# A nanobody against an Xre/MbcA/ParS-like antitoxin domain

The surface this nanobody covers is built from helices and adjoining loops, with aromatic and aliphatic side chains lying among charged residues and exposed backbone. It belongs to an antitoxin Xre/MbcA/ParS-like toxin-binding domain-containing protein from Eubacteriales.

Target sequence: MDMLEFFLNEYEEEAWNRFASCFEDVNIQINGVPQEIVNVIFNILGDNTGYDWLHKSLHKFDGKSAIELLKTKKGEKALKAFIMRLPN

Starting nanobody: QVQLVESGGGPVEAGGSLRLSCAASGRTSNLVAMAWFRQAPGKEREFLSVLNLRSGKQSIADSVKGRFTMSRDPAKITVYLQMNGLKPEDTAVYYCAAYTYGVDDDDGGLSPRKDWGQGTQVTVSS

Modelled complex:
């Protein structure tokens, strides 16, 4: 199964918005990354690890990084679902 | 792995109340947030609420705001869902979810988890 299409189909906008609202603004901006995603990732992983993660090749996405996924709206939605991923 | 145990479900009459519990155990050091979902027969899972365990910030879905309240036990990793004014359409299996993020996972600490329990059935009769 194409994992991008799988996570795109899992994306629910209200669920993401509620999840992301629970993470504080980190006052760090990364070019090409929506602030809500920076806030979630940096609060979860810390600044250094979070920055590295955004550039890391993701096995689930055939080696694409989060920054590469964020170049399209479909990639952004799939990434948000991946970050929030629920069991099964 | 984090083990989650939901409890507190059961039959209840419309207008009644139930309090669901979810206790987390196991590898909880990277546990960031806990959430409640439900799934009615033949429907997709529905997000209900989420609590950030570090900050205490929480959010609840508009569909249940004012009737459902999420809370936590300050002494242990347990979250609650207080459900008031129950209606037949609240009949569902209620699931607790844990958001655990670690650097050891295949994709940098953000990997798939099977961190649901088996759920707890809530059946609201009219």
């Amino acid at each position: 199964m194409d994992m991008l299409e799988f996570f795109l189909n899992e994306y629910e906008e209200e669920a993401w918005n509620r999840f992301a609202s629970c993470f504080e603004d980190v006052n760090i901006q990364i070019n090409g990354v929506p602030q809500e995603i920076v806030n979630v990732i940096f609060n979860i992983l810390g600044d250094n690890t979070g920055y590295d993660w955004l550039h890391k090749s993701l096995h689930k996405f055939d080696g694409k990084s989060a920054i590469e996924l964020l170049k399209t709206k479909k990639g952004e939605k799939a990434l948000k679902a991946f970050i929030m991923r629920l069991p099964n | 792995q984090v083990q989650l145990v939901e409890s507190g479900g059961g039959p209840v009459e419309a207008g009644g109340s139930l309090r669901l519990s979810c206790a987390a155990s196991g590898r909880t050091s990277n546990l960031v947030a806990m959430a409640w979902f439900r799934q009615a027969p033949g429907k997709e899972r529905e997000f209900l609420s989420v609590l950030n365990l570090r900050s205490g910030k929480q959010s609840i879905a508009d569909s249940v705001k004012g009737r459902f309240t999420m809370s936590r036990d300050p002494a242990k990793i347990t979250v609650y869902l207080q459900m008031n004014g129950l209606k037949p359409e609240d009949t569902a299996v209620y699931y607790c979810a844990a958001y655990t993020y670690g650097v050891d996972d295949d994709d940098g600490g953000l990997s798939p988890r099977k961190d649901w329990g088996q759920g707890t059935q809530v059946t609201v009769s009219s």

The structures and binding effects described here, however plausible, are computed predictions and have not been measured. Each chain is numbered sequentially. Every change is made in the binder and judged against the parent sequence, the best design up to that round.

## Round 1: N52I and S111W

For the N52I/S111W variant, predicted affinity declines sharply. In the parent sequence, N52 of CDR2 hydrogen-bonds to the backbone of target C22, while S111 of CDR3 grazes target R85. Isoleucine cannot supply that bond and tryptophan may crowd the interface, but the variant has no reliable pose to confirm either.

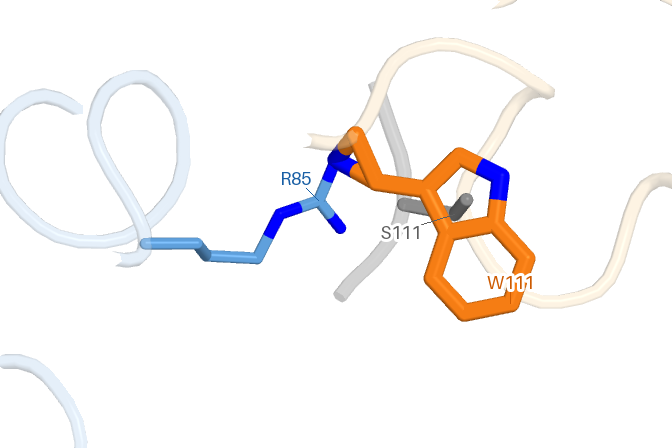
S111W beside target R85, with the old side chain gray, the new one orange and the target blue. Throughout, dashed lines are the polar contacts of just the one model drawn; the discussion ignores those that don't recur across predictions.

## Round 2: Q58S and T100S

With Q58S and T100S, the parent sequence is predicted to be outperformed. Binder Q58 only brushes target C22, and neither T100 nor the new serines touch the target consistently. Framework R45 also loses its packing against target L86, so the contacts leave the gain unexplained. Both changes carry forward.

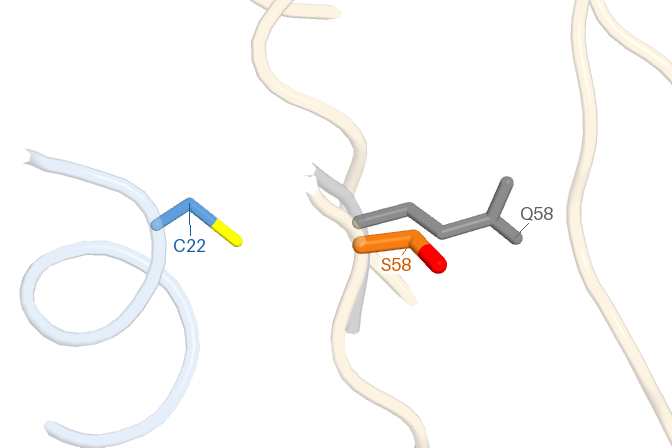
Q58S near target C22.

## Round 3: N52F and S58T

N52F with S58T is expected to make a far looser binder. The variant cannot be placed with confidence. Binder S58 has no stable contact to lose, so suspicion falls on phenylalanine, which replaces the small amide bonded to target C22 with a bulky nonpolar ring.

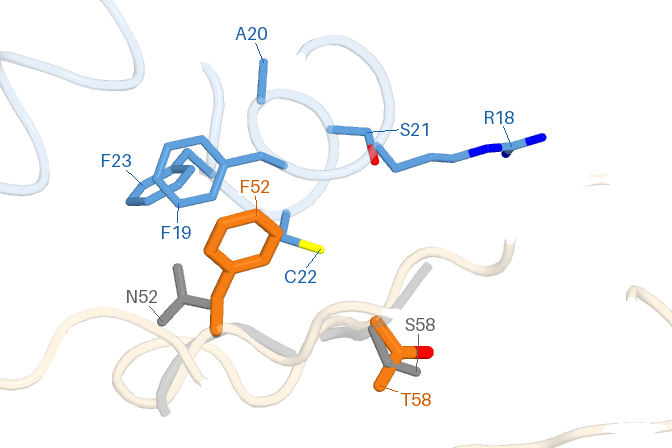
N52F and S58T laid onto the parent pose, beside target R18 through F23.

## Round 4: K57A, Y101F and P112R

The K57A/Y101F/P112R variant is one to drop, with much worse predicted binding. Binder A57 gives up lysine's hydrogen bond to the target S21 backbone and its contact with C22, while F101 extends its packing from target I44 to L45. Binder R112 brings a positive charge close to target R85, a plausible source of repulsion.

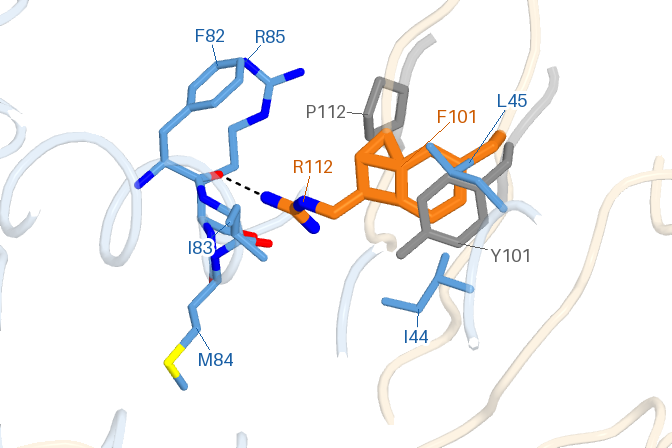
Y101F and P112R near target I44, L45 and R85, with the old binder laid onto the new pose.

## Round 5: S58T, P112R and K114V

The prediction for S58T, P112R and K114V is much weaker binding. No dependable pose emerges. In the parent sequence, P112 skims target R85 and K114 rests against R85 and L86, so two of the changes may disturb the same stretch of target.

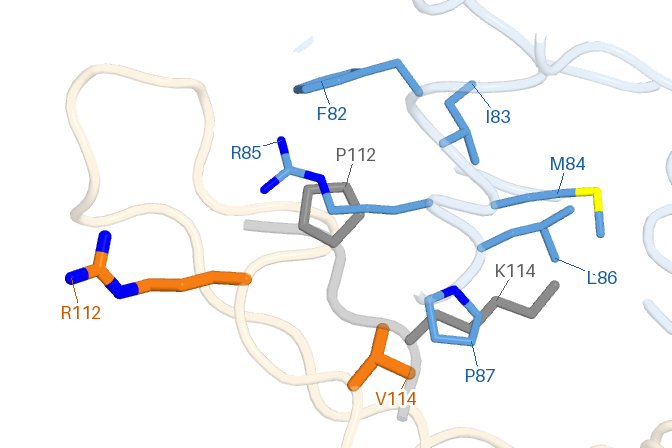
P112R and K114V beside target F82 through P87.

## Round 6: N52F and P112R

N52F and P112R render the binder far less potent in predicted binding. Its placement is uncertain, but the pair combines two suspected liabilities: a lost hydrogen bond to target C22 and an arginine near target R85.

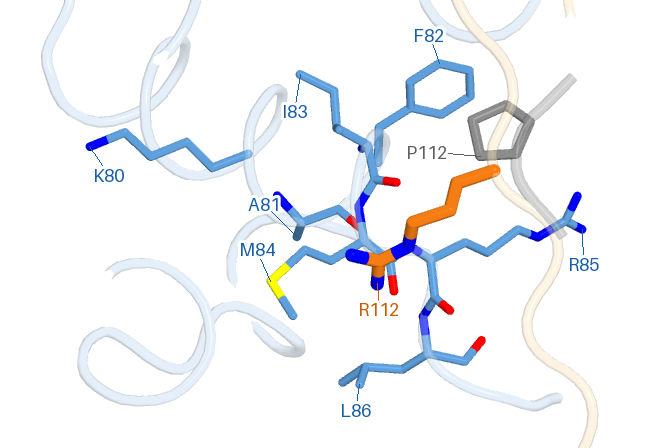
P112R laid onto the parent pose, beside target K80 through L86.

## Round 7: Y99F and Y101F

For the Y99F/Y101F variant, computed affinity improves. Both CDR3 rings lose their hydroxyls. Binder F99 keeps target F19 and adds M84, while F101 reaches beyond target I44 to L45 and W53, all suitable partners for nonpolar rings. The pose also shifts, giving the backbones of binder G108 and L110 hydrogen bonds to target H59 and W53, so the benefit may be partly indirect. Both changes are kept.

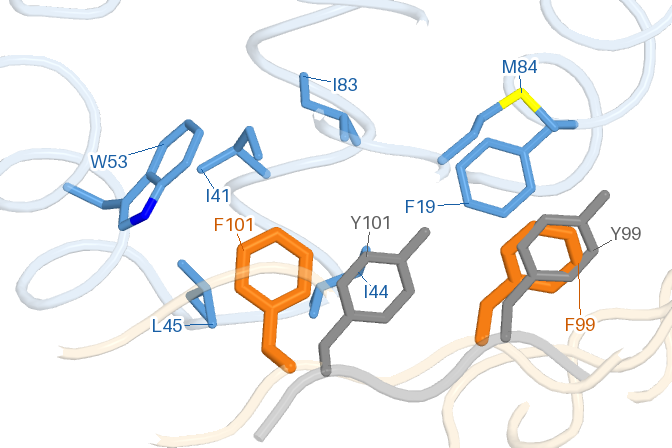
Y99F and Y101F among target F19, I44, L45, W53 and M84.

## Round 8: F99G and K114I

Against F99G with K114I, the parent sequence remains by far the better predicted binder. Glycine removes the ring lying against target F19 and M84 and may loosen CDR3, while isoleucine replaces the lysine beside target R85 and L86. Without a trustworthy pose, the cause stays uncertain.

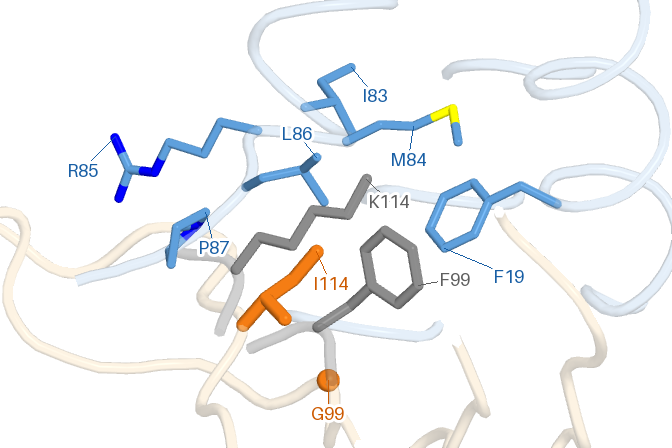
F99G and K114I near target F19, M84, R85 and L86.

## Round 9: V32M and A33L

V32M and A33L are expected to give a much looser binder. In CDR1, M32 retains valine's contact with target I44, and L33 presses against target F19 and F23, where alanine only grazed F19. However, binder F47 loses target A15 and binder V50 loses F19, suggesting that the added bulk displaces existing packing.

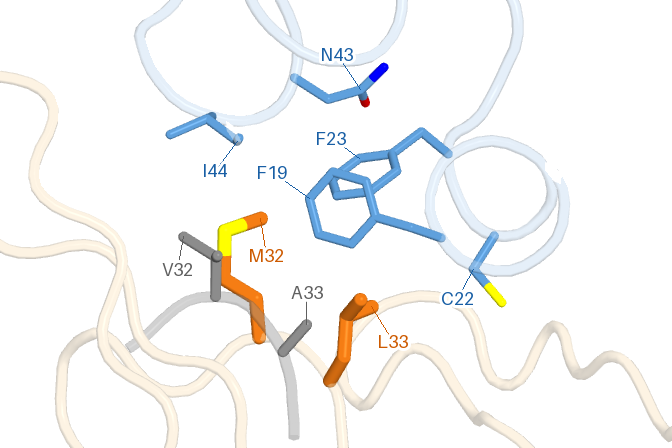
V32M and A33L near target F19, F23 and I44.

## Round 10: R54K, D107R and L110W

The R54K/D107R/L110W variant is set aside, with worse modelled binding. Binder K54 lacks arginine's hydrogen bond to the target N43 backbone. Reversing the charge at 107 trades salt bridges with target K60 and R85 for contact with H59. Binder W110 keeps target L45 but loses packing with W53 and a backbone bond to K56. Any of these losses could contribute.

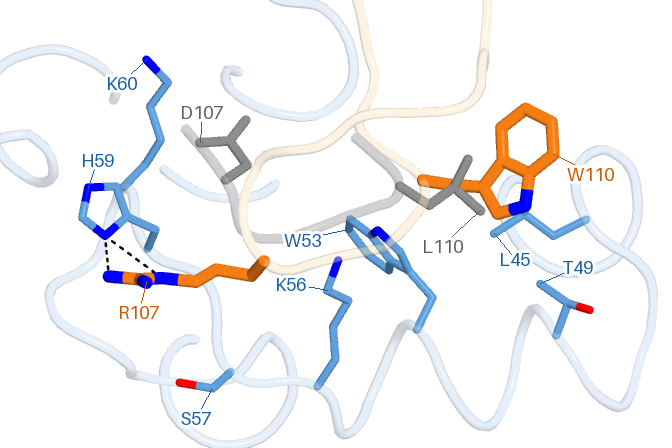
D107R and L110W near target L45, W53, H59 and K60.

## Round 11: F101V, D106Q and P112F

For F101V, D106Q and P112F, the computed result is much poorer binding. Binder V101 touches target I44 but no longer L45 or W53. Binder F112 finds hydrophobic partners yet loses that position's backbone bond to target R85. New contacts between binder Q106 and target H59 apparently cannot compensate.

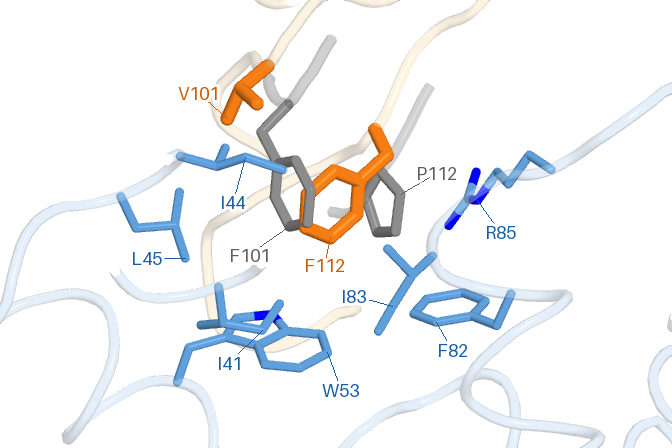
F101V and P112F among target I44, L45, W53 and I83.

## Round 12: N52S, G108D and S111Y

N52S, G108D and S111Y leave the binder with far less predicted binding strength. Binder S52 loses the bond to target C22. D108 engages target K56, L58, H59 and K60, and Y111 leans on target F82 and R85. The pose shifts, moving framework F47 from target A15 and R18 to F19 and C22, so the new contacts may cost the overall fit.

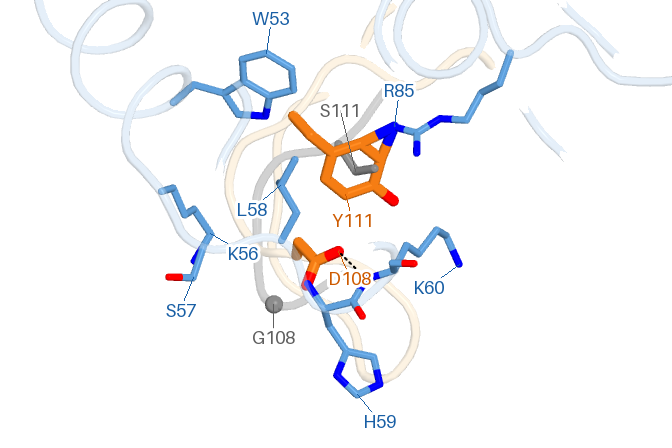
G108D and S111Y near target W53, K56, H59 and R85.

## Round 13: P112R and K114V

For the P112R/K114V variant, predicted affinity falls steeply. Binder P112 now nestles against target W53, F82 and I83, with K114 along R85 and L86. The variant yields no credible pose, but a long, charged arginine seems ill suited to proline's hydrophobic site.

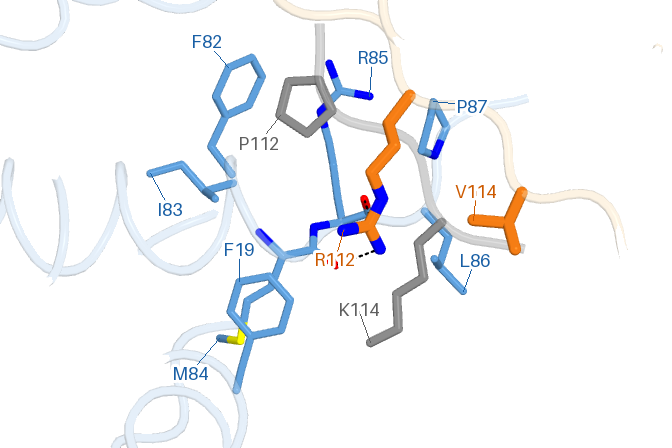
P112R and K114V near target F19 and F82 through P87.

## Round 14: K57A, F101Y and K114V

With K57A, F101Y and K114V, the parent sequence is surpassed in predicted binding. Binder A57 still touches target C22 but loses the S21 bond, and Y101 keeps target I44 and L45 while releasing W53. V114 sits against target M84 and R85, in place of lysine's R85 and L86, and binder D104 gains a salt bridge with target K56.

All three changes carry forward, though none can be credited alone. Their success points toward P112R as the liability in rounds 4, 5 and 13.

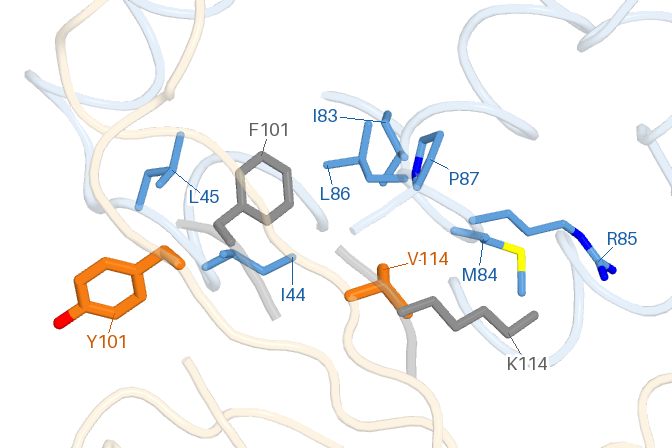
F101Y and K114V near target I44, L45, M84 and R85.

## Round 15: Y101I, G108Y and D115N

Y101I, G108Y and D115N are predicted to make a much looser binder. Binder I101 retains target I44 and L45, and position 115 has no lasting contact either way. Y108 loses glycine's backbone bond to target K56, and neighbouring D107 loses packing with target K56 and L58, hinting that this loop relies on glycine's flexibility.

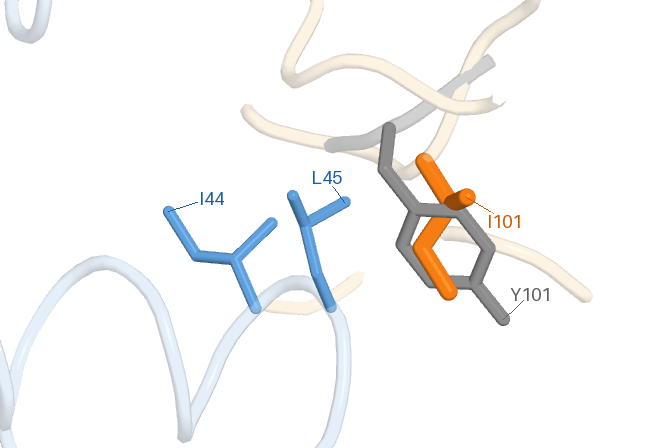
Y101I beside target I44 and L45.

## Round 16: V50F, R54I and P112M

The V50F/R54I/P112M variant is discarded, with far worse computed binding. It has no well-defined pose. Phenylalanine may crowd target F19, isoleucine cannot reproduce arginine's bond to target N43, and methionine removes a rigid ring seated against target L45 and W53.

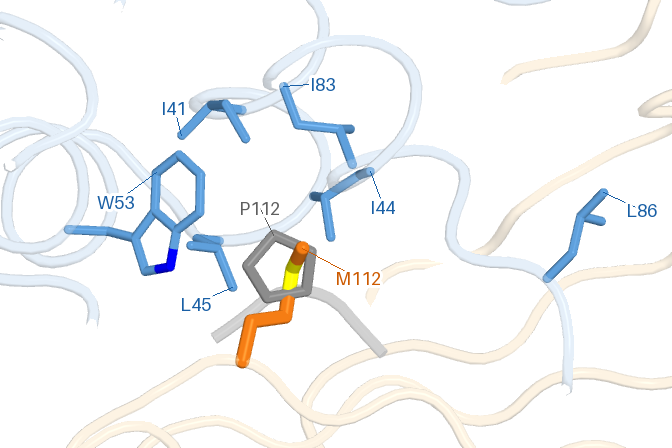
P112M among target L45, W53, I83 and L86.

## Round 17: Y101F and G108Q

The prediction for Y101F with G108Q is much weaker binding. Binder F101 keeps target I44 and L45, and Q108 keeps the backbone bond to target K56, so their own contacts explain little. Binder D107 again loses packing with target K56 and L58, consistent with a loop disturbed by replacing glycine.

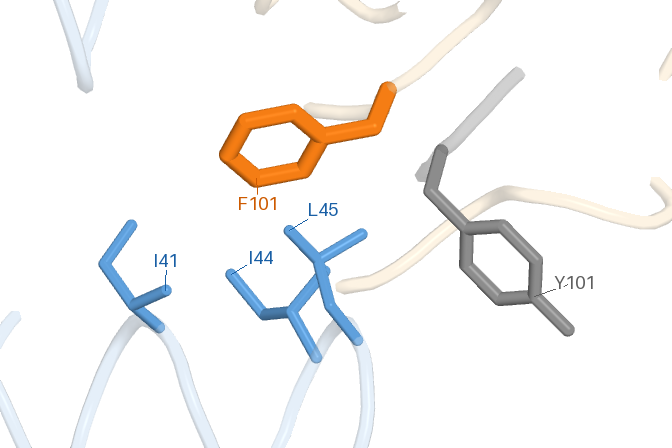
Y101F beside target I41, I44 and L45.

## Round 18: F99Y and S111V

F99Y and S111V render the binder more potent in predicted binding. Binder Y99 preserves packing with target F19 and M84 and adds a hydrogen bond to the M84 backbone. V111 exchanges serine's hydrogen bonds to target W53 and K56 for nonpolar contact with both. Either could account for the gain, and both are kept.

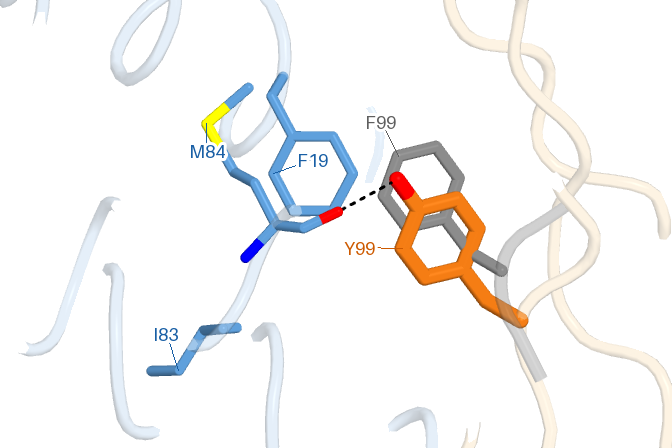
F99Y beside target F19, I83 and M84.

## The resulting design

The best design overall comes from round 18: QVQLVESGGGPVEAGGSLRLSCAASGRTSNLVAMAWFRQAPGKEREFLSVLNLRSGASSIADSVKGRFTMSRDPAKITVYLQMNGLKPEDTAVYYCAAYSYGVDDDDGGLVPRVDWGQGTQVTVSS

It differs from the start by K57A, Q58S, T100S, S111V and K114V, with positions 99 and 101 back to tyrosine. It is predicted to bind far better than the start, through a confidently modelled interface.

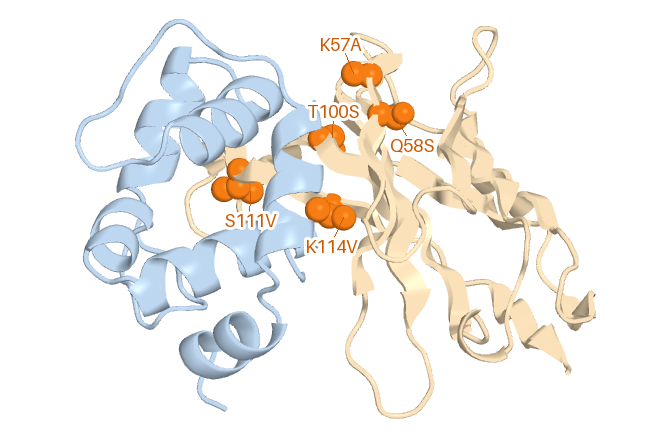
The final complex, with the target pale blue, the binder pale orange and side chains that differ from the start as orange spheres.

## What this target wants from a binder

The predictions favor aromatic rings at binder 99, against target F19 and M84, and at 101, near target I44 and L45. Tyrosine and phenylalanine each appear in improved designs. Compact side chains complete the CDR3 surface: V111 on target W53 and K56, P112 on L45, W53 and L86, and V114 on R85 and L86. Binder F47 and V50 also cover target F19.

The favored polar contacts are hydrogen bonds from binder N52 and R54 to the backbones of target C22 and N43, and salt bridges from binder D104 and D107 to target K56, with glycine retained at binder 108.

Because the changes come in groups, lessons about single positions remain inferences. Still, every variant replacing binder N52, G108 or P112 is predicted to bind much worse. The predictions also argue against positive charge at binder 107 or 112, losing the ring at 99 or 101, and bulky side chains at 33, 50 or 111.